Target, the ethanolamine utilization protein EutQ: MTGVTVTKPSYSAAEDRDFGPAKIEHRTAGTALSKLGTYFMVFQEDFYSDPWQLQYEESIFVIKGQLRIREGDKVTVGDPGDLVVLPKGVIVEYGGDIGTEVVLSITPVNWRDEI

Starting nanobody, numbered sequentially along the chain: QVQLVESGGGLVQAGGSLRLSCAASRRTLGTYVVAWFRQAPGKEREFVAKITWRIGITTYGDSVKGRFTISRDKGKNTVYLQMDSLKPEDTAVYYCAAKEVGYDRDYPEDYKYWGQGTQVTVSS

Co-folded model of the target and the binder:
């Protein structure tokens, strides 16, 4: 592991995955970070995700477009420059206008090992 | 790899009930949605019901709302479809399918794993 590093967008099919309506890239994969994971998402279709209960804490910064987070009947909107905060345990669906770009961070990044 | 095996199909009179089972061979379904689809002769596959494995949220197709109930038993790694008030129009091959949490939509092409199907026949 080395000190301060820079990662660049790749959105490679081998490392990236779809998350419902969005393409997602783990931008801190292979870095020295062990607890914090940072991801970039681009919404490609106008659908919500399936309901998902967060196994981690999450923050989402909206770069462009409009993010929509649905909790049952409630929809929280994020516009460019907004920071949307999702506590562990909430049940949400992720949506956004086509072309919406966000950067999000979660902790712990290895949450799949815990569940 | 998730392997799905359906059981419980058969012949039943209209107004009757059946319970279908879908046993999964994989130990963890925590990030999965499990669904039932059906296909009648000469028709496309139709969404019937789905359940989010971890949190148990259910969705039903309009034609089965109020008559069918989807559920799961985490201990047995099994999803059930309780079918009540059966009609001849429910006659079809019923398929169990699974996908990781993704789109909230009812498209068969989103589902990666499929069972071989079980026949349900409802006589009048």
């Amino acid at each position: 592991m080395t000190g301060v590093t820079v990662t660049k967008p790749s959105y490679s099919a081998a490392e990236d995955r779809d998350f419902g309506p969005a393409k997602i890239e783990h931008r801190t994969a292979g870095t020295a970070l062990s607890k914090l994971g940072t991801y970039f998402m681009v919404f490609q279709e106008d659908f919500y995700s399936d309901p998902w209960q967060l196994q981690y804490e999450e923050s989402i910064f909206v770069i462009k477009g409009q993010l929509r987070i649905r909790e049952g009947d409630k929809v929280t909107v994020g516009d460019p420059g907004d920071l949307v905060v999702l506590p562990k345990g909430v049940i949400v669906e992720y949506g956004g206008d086509i072309g919406t770009e966000v950067v999000l961070s979660i902790t712990p990044v290895n949450w799949r090992d815990e569940i | 790899q998730v392997q799905l095996v359906e059981s419980g199909g058969g012949l039943v009179q209209a107004g009757g009930s059946l319970r279908l089972s879908c046993a999964a061979s994989r130990r963890t379904l925590g990030t999965y949605v499990v669904a039932w689809f059906r296909q009648a002769p000469g028709k496309e596959r139709e969404f019937v019901a789905k359940i989010t494995w971890r949190i148990g949220i259910t969705t039903y197709g309009d034609s089965v709302k109020g008559r069918f109930t989807i559920s799961r038993d985490k201990g047995k790694n099994t999803v059930y479809l309780q079918m009540d008030s059966l009609k001849p129009e429910d006659t079809a091959v019923y398929y169990c399918a699974a996908k990781e949490v993704g789109y909230d939509r009812d498209y068969p092409e989103d589902y990666k794993y499929w069972g071989q199907g079980t026949q349900v026949t409802v006589s009048s």

All structures and binding outcomes described here were predicted by computation, and none was measured experimentally.

## Candidate 1: R54F and Y107L

With R54F in CDR2 and Y107L in CDR3, the candidate scored about level with the starting design, which remained the reference (the best design so far). Arg54 had rested against target Gln55 and Ile115, whereas phenylalanine reached only Gln55. Tyr107 had grazed target Phe47, and leucine made no lasting contact. Elsewhere, binder Ile55 traded target Ile91 for Trp52, and binder Tyr103 and Arg105 lost their polar bonds to target Glu45, at no evident net cost.

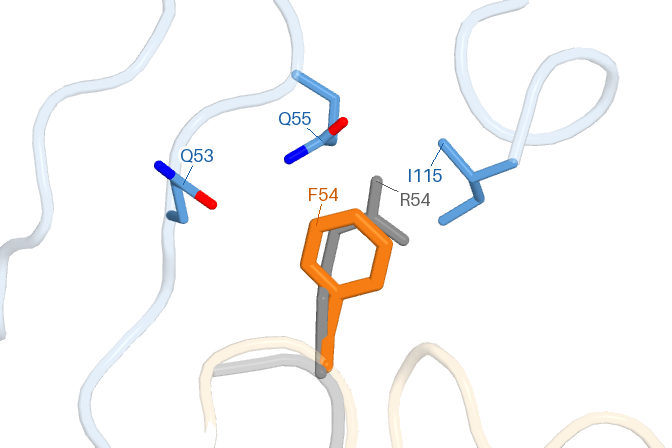
R54F beside target Gln53, Gln55 and Ile115, with the old side chain in gray, the new one in orange and target residues in blue. Throughout, dashed lines are the polar contacts of just the one model drawn; the text counts only contacts that most of the models share.

## Candidate 2: I55M

The CDR2 change I55M weakened predicted binding and was dropped. Isoleucine had packed against target Pro51, Gln53 and Ile91, and methionine kept these while adding Trp52. The wider contact did not help, possibly because a flexible side chain costs more to hold in place than a branched one.

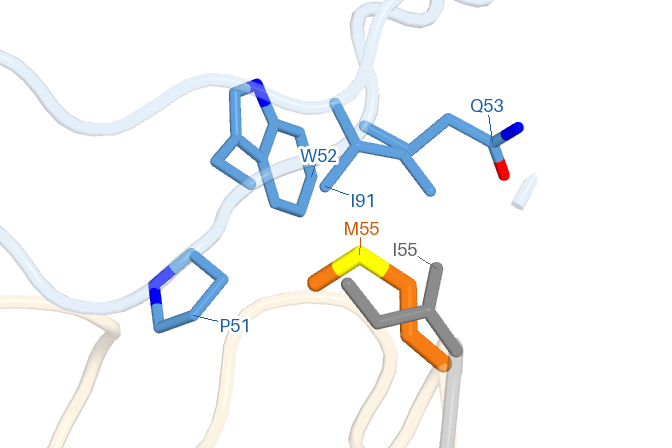
I55M with target Pro51, Trp52, Gln53 and Ile91.

## Candidate 3: T28N and R54L

The candidate carrying T28N in CDR1 and R54L in CDR2 was expected to be a stronger binder and became the reference. Thr28 had made no stable contact, but asparagine hydrogen-bonded to the backbone of target Ile115. Leu54 gave up the arginine's contacts with target Gln55 and Ile115 and settled against Trp52, whose indole ring suits a nonpolar partner. Either interaction could have produced the gain, since neither change was tested alone.

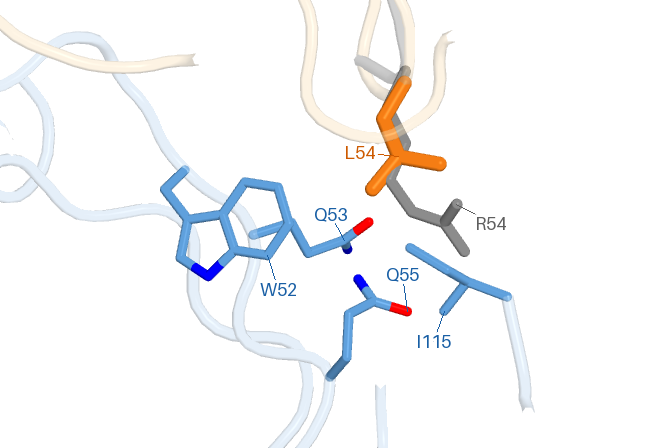
R54L with target Trp52, Gln53, Gln55 and Ile115.

## Candidate 4: I55M

Applied to the new reference, I55M again scored below it. Isoleucine and methionine both touched target Pro51, Trp52 and Gln53, so the contacts did not explain the loss. The same result in two backgrounds suggested a preference for isoleucine's shape or rigidity.

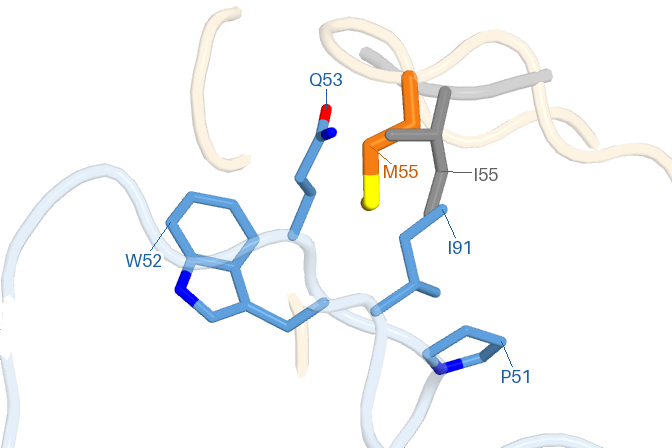
I55M near target Pro51, Trp52, Gln53 and Ile91.

## Candidate 5: T52L

Predicted binding was weaker with T52L in CDR2. Threonine had only brushed target Pro51. Leucine packed against it more fully, but binder Val33 lost its contact with target Asp50. The larger side chain may have improved its own packing by holding a neighboring part of the binder away from the target.

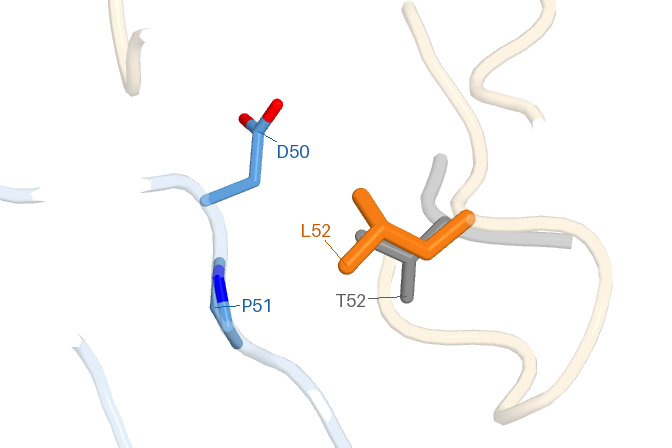
T52L with target Asp50 and Pro51.

## Candidate 6: R105K

The CDR3 change R105K scored below the reference. Like arginine, lysine formed a salt bridge with target Glu45 and lay against Phe47. However, binder Tyr103 lost its hydrogen bond to the backbone of target Gly20 and its packing against Glu45. A new backbone hydrogen bond from Tyr103 to target Asp50, and a contact between binder Asp104 and target Ser49, did not compensate. Beyond supplying charge, arginine's broad, flat end group may have helped position the loop.

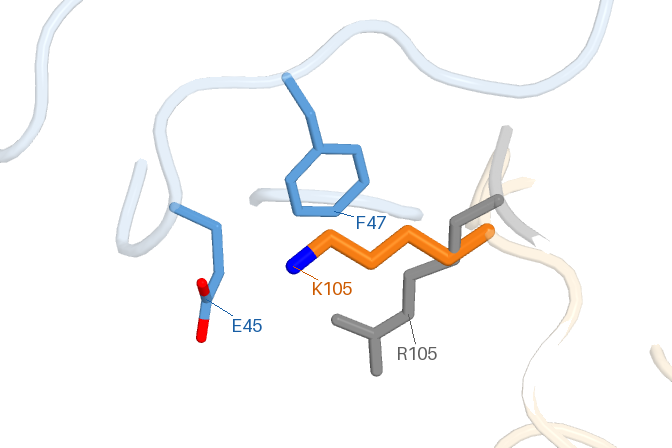
R105K with target Glu45 and Phe47.

## Candidate 7: T31E

With T31E in CDR1, the nanobody was expected to be a weaker binder. Glutamate preserved the threonine's contacts with target Trp52 and Trp111 and added a salt bridge to Arg112. Meanwhile, binder Glu100 lost its own bridge to that arginine. The change thus appeared to exchange one ion pair for another while placing a charge beside two largely nonpolar rings.

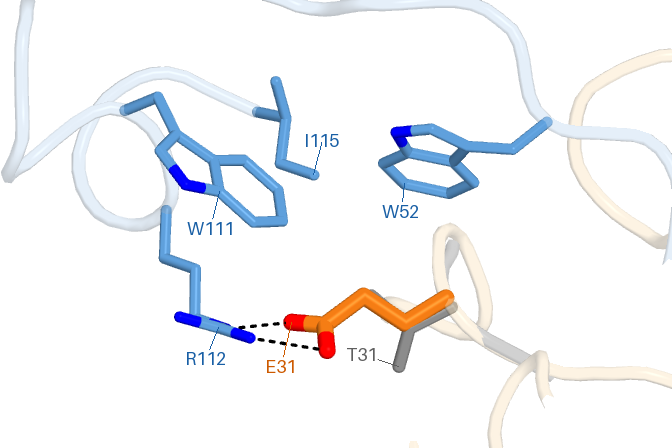
T31E with target Trp52, Trp111, Arg112 and Ile115.

## Candidate 8: D104F

D104F in CDR3 gave weaker predicted binding. Asp104 had sat near the like charges of target Asp50 and Glu93, with its backbone hydrogen-bonded to that of target Tyr48. Phenylalanine kept the bond, removed the charge and packed against target Tyr48, Ser49, Asp50 and Glu93. Covering acidic groups with a ring that could not replace their hydrogen bonds to water probably outweighed any relief of repulsion.

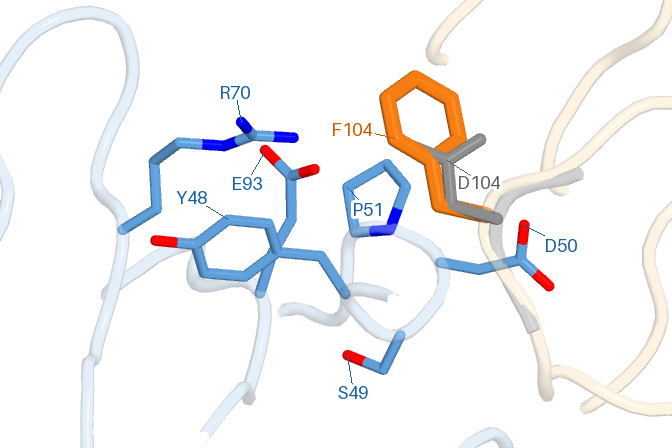
D104F with target Tyr48, Ser49, Asp50 and Glu93.

## Candidate 9: I55M and R105K

Together, I55M and R105K scored far below the reference. The binder could not be placed reliably on the target, so the fate of Ile55's packing around target Pro51 and of Arg105's salt bridge to target Glu45 was unknown. Each change had been unfavorable alone, and their costs seemed to accumulate.

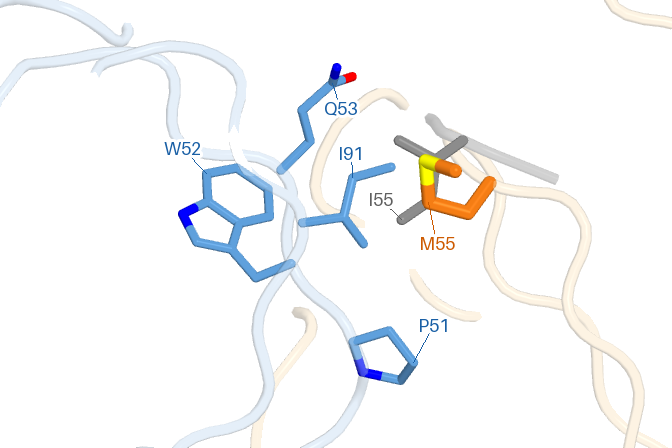
I55M alongside target Pro51, Trp52, Gln53 and Ile91.

## Candidate 10: T52L and D110Y

Pairing T52L with the CDR3 change D110Y weakened predicted binding. Leu52 again pressed against target Pro51 while binder Val33 lost target Asp50. Binder Asp104 also lost its backbone hydrogen bond with target Tyr48, although it gained contact with Ser49. Neither residue at binder position 110 engaged the target steadily, so the tyrosine offered no evident remedy for the cost already seen with T52L.

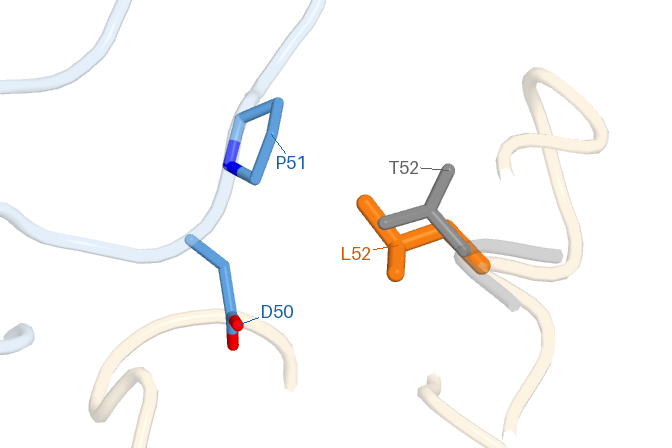
T52L beside target Asp50 and Pro51.

## Candidate 11: E100D

The candidate with E100D in CDR3 was expected to be a weaker binder. Glu100 had formed a salt bridge with target Arg112, whereas aspartate only skimmed target Asp50. Being one methylene shorter, it was probably unable to deliver the same charge to the arginine.

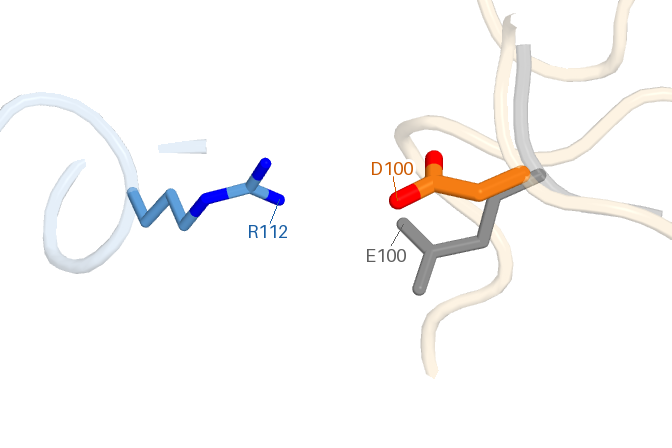
E100D with target Arg112.

## Candidate 12: T31N and K50Y

Predicted binding was much weaker with T31N in CDR1 and K50Y in CDR2. Binder Lys50 had formed a salt bridge with target Asp50, and tyrosine found no consistent partner. Asn31 kept target Trp52 but left Trp111 for Gln53, hydrogen-bonding to its backbone. The whole binder also sat differently on the target. Loss of the salt bridge was a plausible cause, although the two changes were not separated.

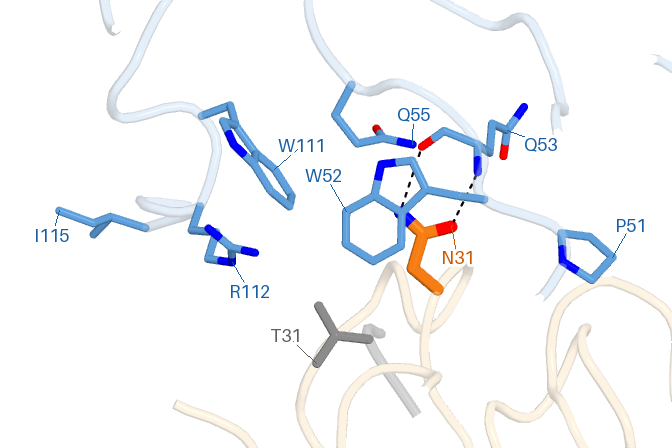
T31N with target Trp52, Gln53, Trp111 and their neighbors.

## Candidate 13: R105V

R105V alone scored far below the reference. Valine still touched target Phe47 but could not form the salt bridge to Glu45, and binder Tyr103 again lost its hydrogen bond to the backbone of target Gly20. Comparison with the smaller penalty for lysine suggested that both the charge and the shape of arginine mattered.

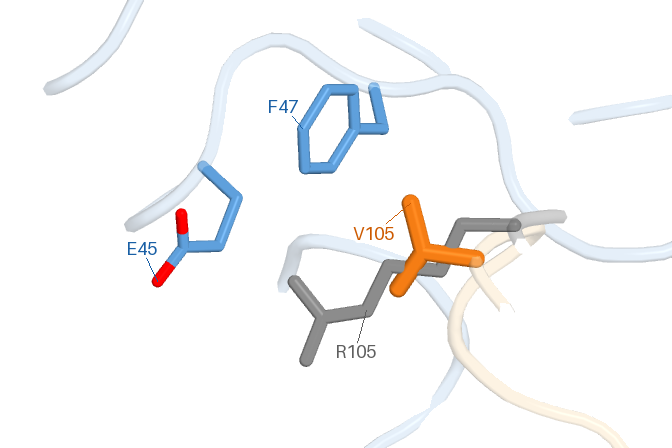
R105V with target Glu45 and Phe47.

## Candidate 14: T31W

T31W left predicted binding essentially unchanged and was not adopted. Tryptophan retained the contacts with target Trp52 and Trp111 and extended to Arg112 and Ile115. The site evidently had room for a large side chain without rewarding it, which pointed to charge rather than size as the problem with T31E.

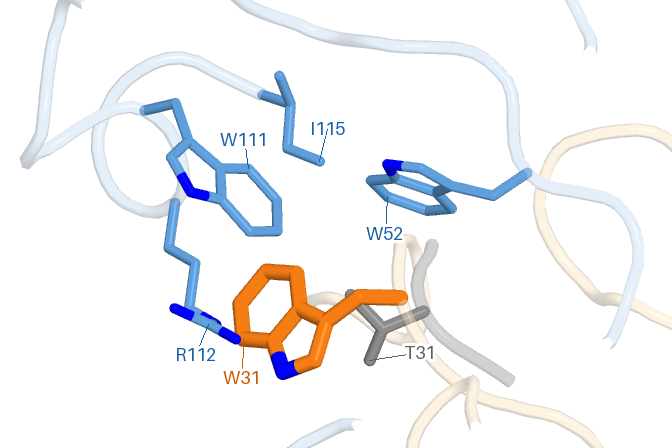
T31W with target Trp52, Trp111, Arg112 and Ile115.

## Candidate 15: D104L and R105E

With the adjacent CDR3 changes D104L and R105E, the nanobody was expected to be a much weaker binder. The modelled complex was too uncertain for new contacts to be assigned. In the reference geometry, Glu105 would have faced target Glu45, turning a salt bridge into repulsion, and Leu104 would have put a nonpolar group beside target Asp50 and Glu93. Either could have contributed.

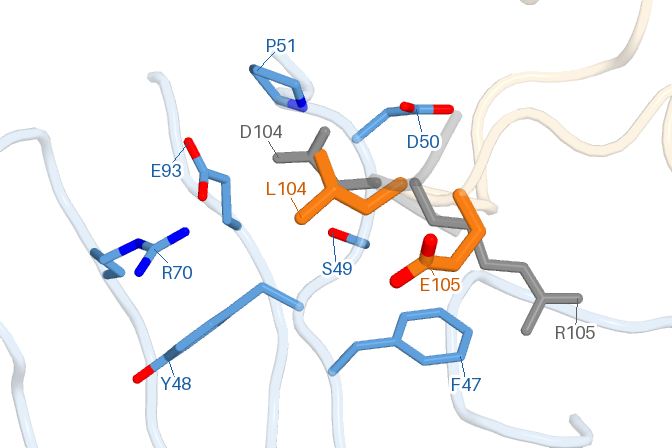
D104L and R105E with target Phe47, Tyr48, Asp50, Glu93 and their neighbors.

## Candidate 16: V101I and D104N

The CDR3 changes V101I and D104N scored above the reference, and both were carried forward. Ile101 kept the valine's contacts with target Asp50 and Trp52, and the longer side chain also reached Phe19. Asn104 preserved the backbone bond to target Tyr48, lay against Ser49 and Asp50, and hydrogen-bonded to Glu93, which had previously faced a like charge. Unlike phenylalanine, the amide removed the charge while remaining small and polar, which probably suited this acidic patch. Target Pro51 also gained contact with binder Thr52 and lost it with Ile55. The benefit could not be assigned to either change alone.

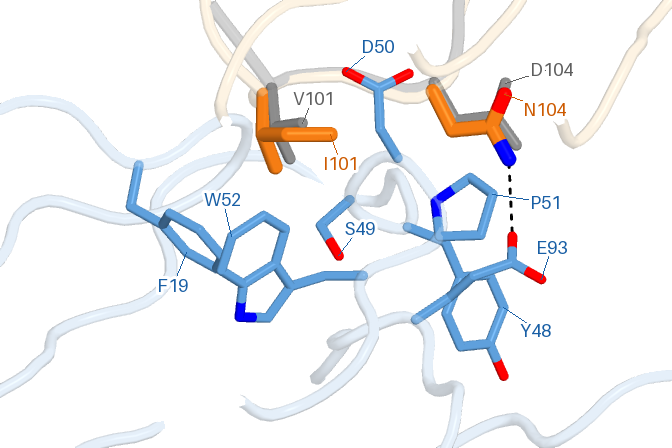
D104N and V101I with target Phe19, Tyr48, Ser49, Asp50, Trp52 and Glu93.

## Candidate 17: G30S and K99R

Predicted binding was about the same with G30S in CDR1 and K99R in CDR3, so the reference stood. Gly30 had made only glancing contact with target Trp52 and Ile115, whereas serine packed against Ile115. Arg99 maintained the lysine's salt bridge to target Asp50, but binder Lys50 lost its bridge to the same residue. Binder Tyr103 also lost its hydrogen bond to target Glu45, while binder Ile55 regained target Pro51. These gains and losses may have cancelled.

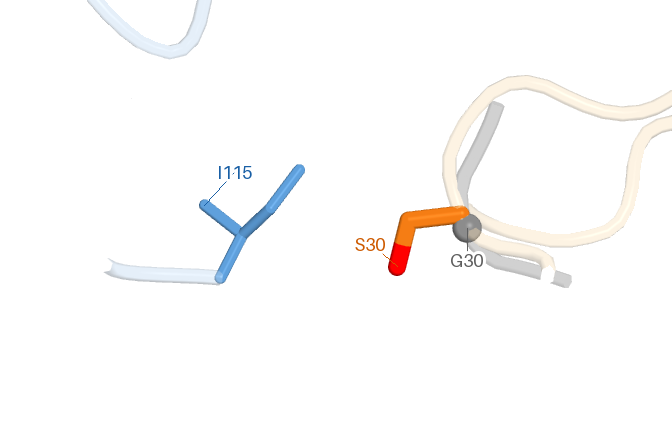
G30S with target Ile115.

## Candidate 18: G30S

On its own, G30S strengthened predicted binding and was retained. Serine again rested against target Ile115, this time with no contacts lost elsewhere, and replacing glycine may also have steadied the loop. The comparison implied that K99R had offset this benefit in the previous candidate, perhaps because the bulkier arginine displaced binder Lys50 from target Asp50.

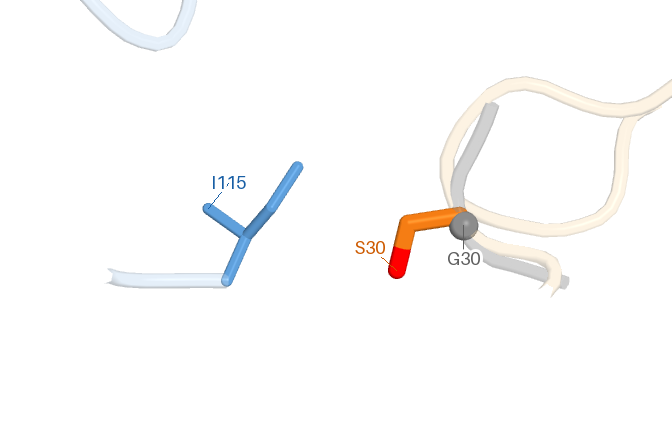
G30S beside target Ile115.

## Final design and target preferences

Candidate 18 was the best design overall: QVQLVESGGGLVQAGGSLRLSCAASRRNLSTYVVAWFRQAPGKEREFVAKITWLIGITTYGDSVKGRFTISRDKGKNTVYLQMDSLKPEDTAVYYCAAKEIGYNRDYPEDYKYWGQGTQVTVSS

It carried T28N, G30S, R54L, V101I and D104N, scored far above the starting nanobody, and had a confidently predicted interface.

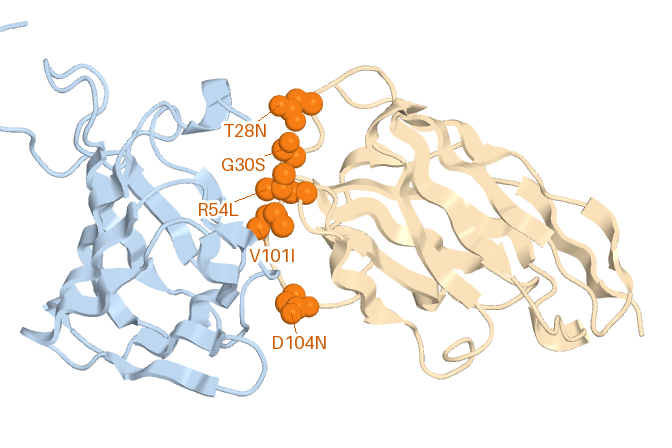
The final complex, with the target in pale blue, the binder in pale orange and side chains that differ from the start as orange spheres.

The predictions favored a binder that complemented the acidic residues of EutQ. Binder Lys50 and Lys99 both paired with target Asp50, and binder Arg105 paired with target Glu45 while lying against Phe47. Near target Glu93, the best design placed a small neutral amide at position 104. CDR3 was further held by backbone hydrogen bonds from Gly102 and Asn104 to target Asp50 and Tyr48, respectively, and by hydrogen bonds from Tyr103 to target Gly20 and Glu45, although positions 102 and 103 were never varied.

Around this polar core, the predictions favored medium-sized aliphatic side chains: Leu54 and Ile101 against target Trp52, Ile101 also against target Phe19, and Ile55 against target Gln53 and Ile91. Small polar residues served elsewhere, with Asn28 and Ser30 at target Ile115, Thr31 at target Trp52 and Trp111, and Thr52 at target Pro51.

The changes to avoid, according to the predictions, were lysine, valine or a reversed charge at binder position 105, bulky nonpolar residues at 52 or 104, methionine at 55, an acid at 31 and a shorter acid at 100. Arginine at 99 and removal of Lys50 also appeared unfavorable, although these, like the charge reversal, were tested only in combination. Neither adding contacts nor conserving charge was enough in itself, and the favored side chains generally matched the local chemistry while leaving neighboring salt bridges and hydrogen bonds intact.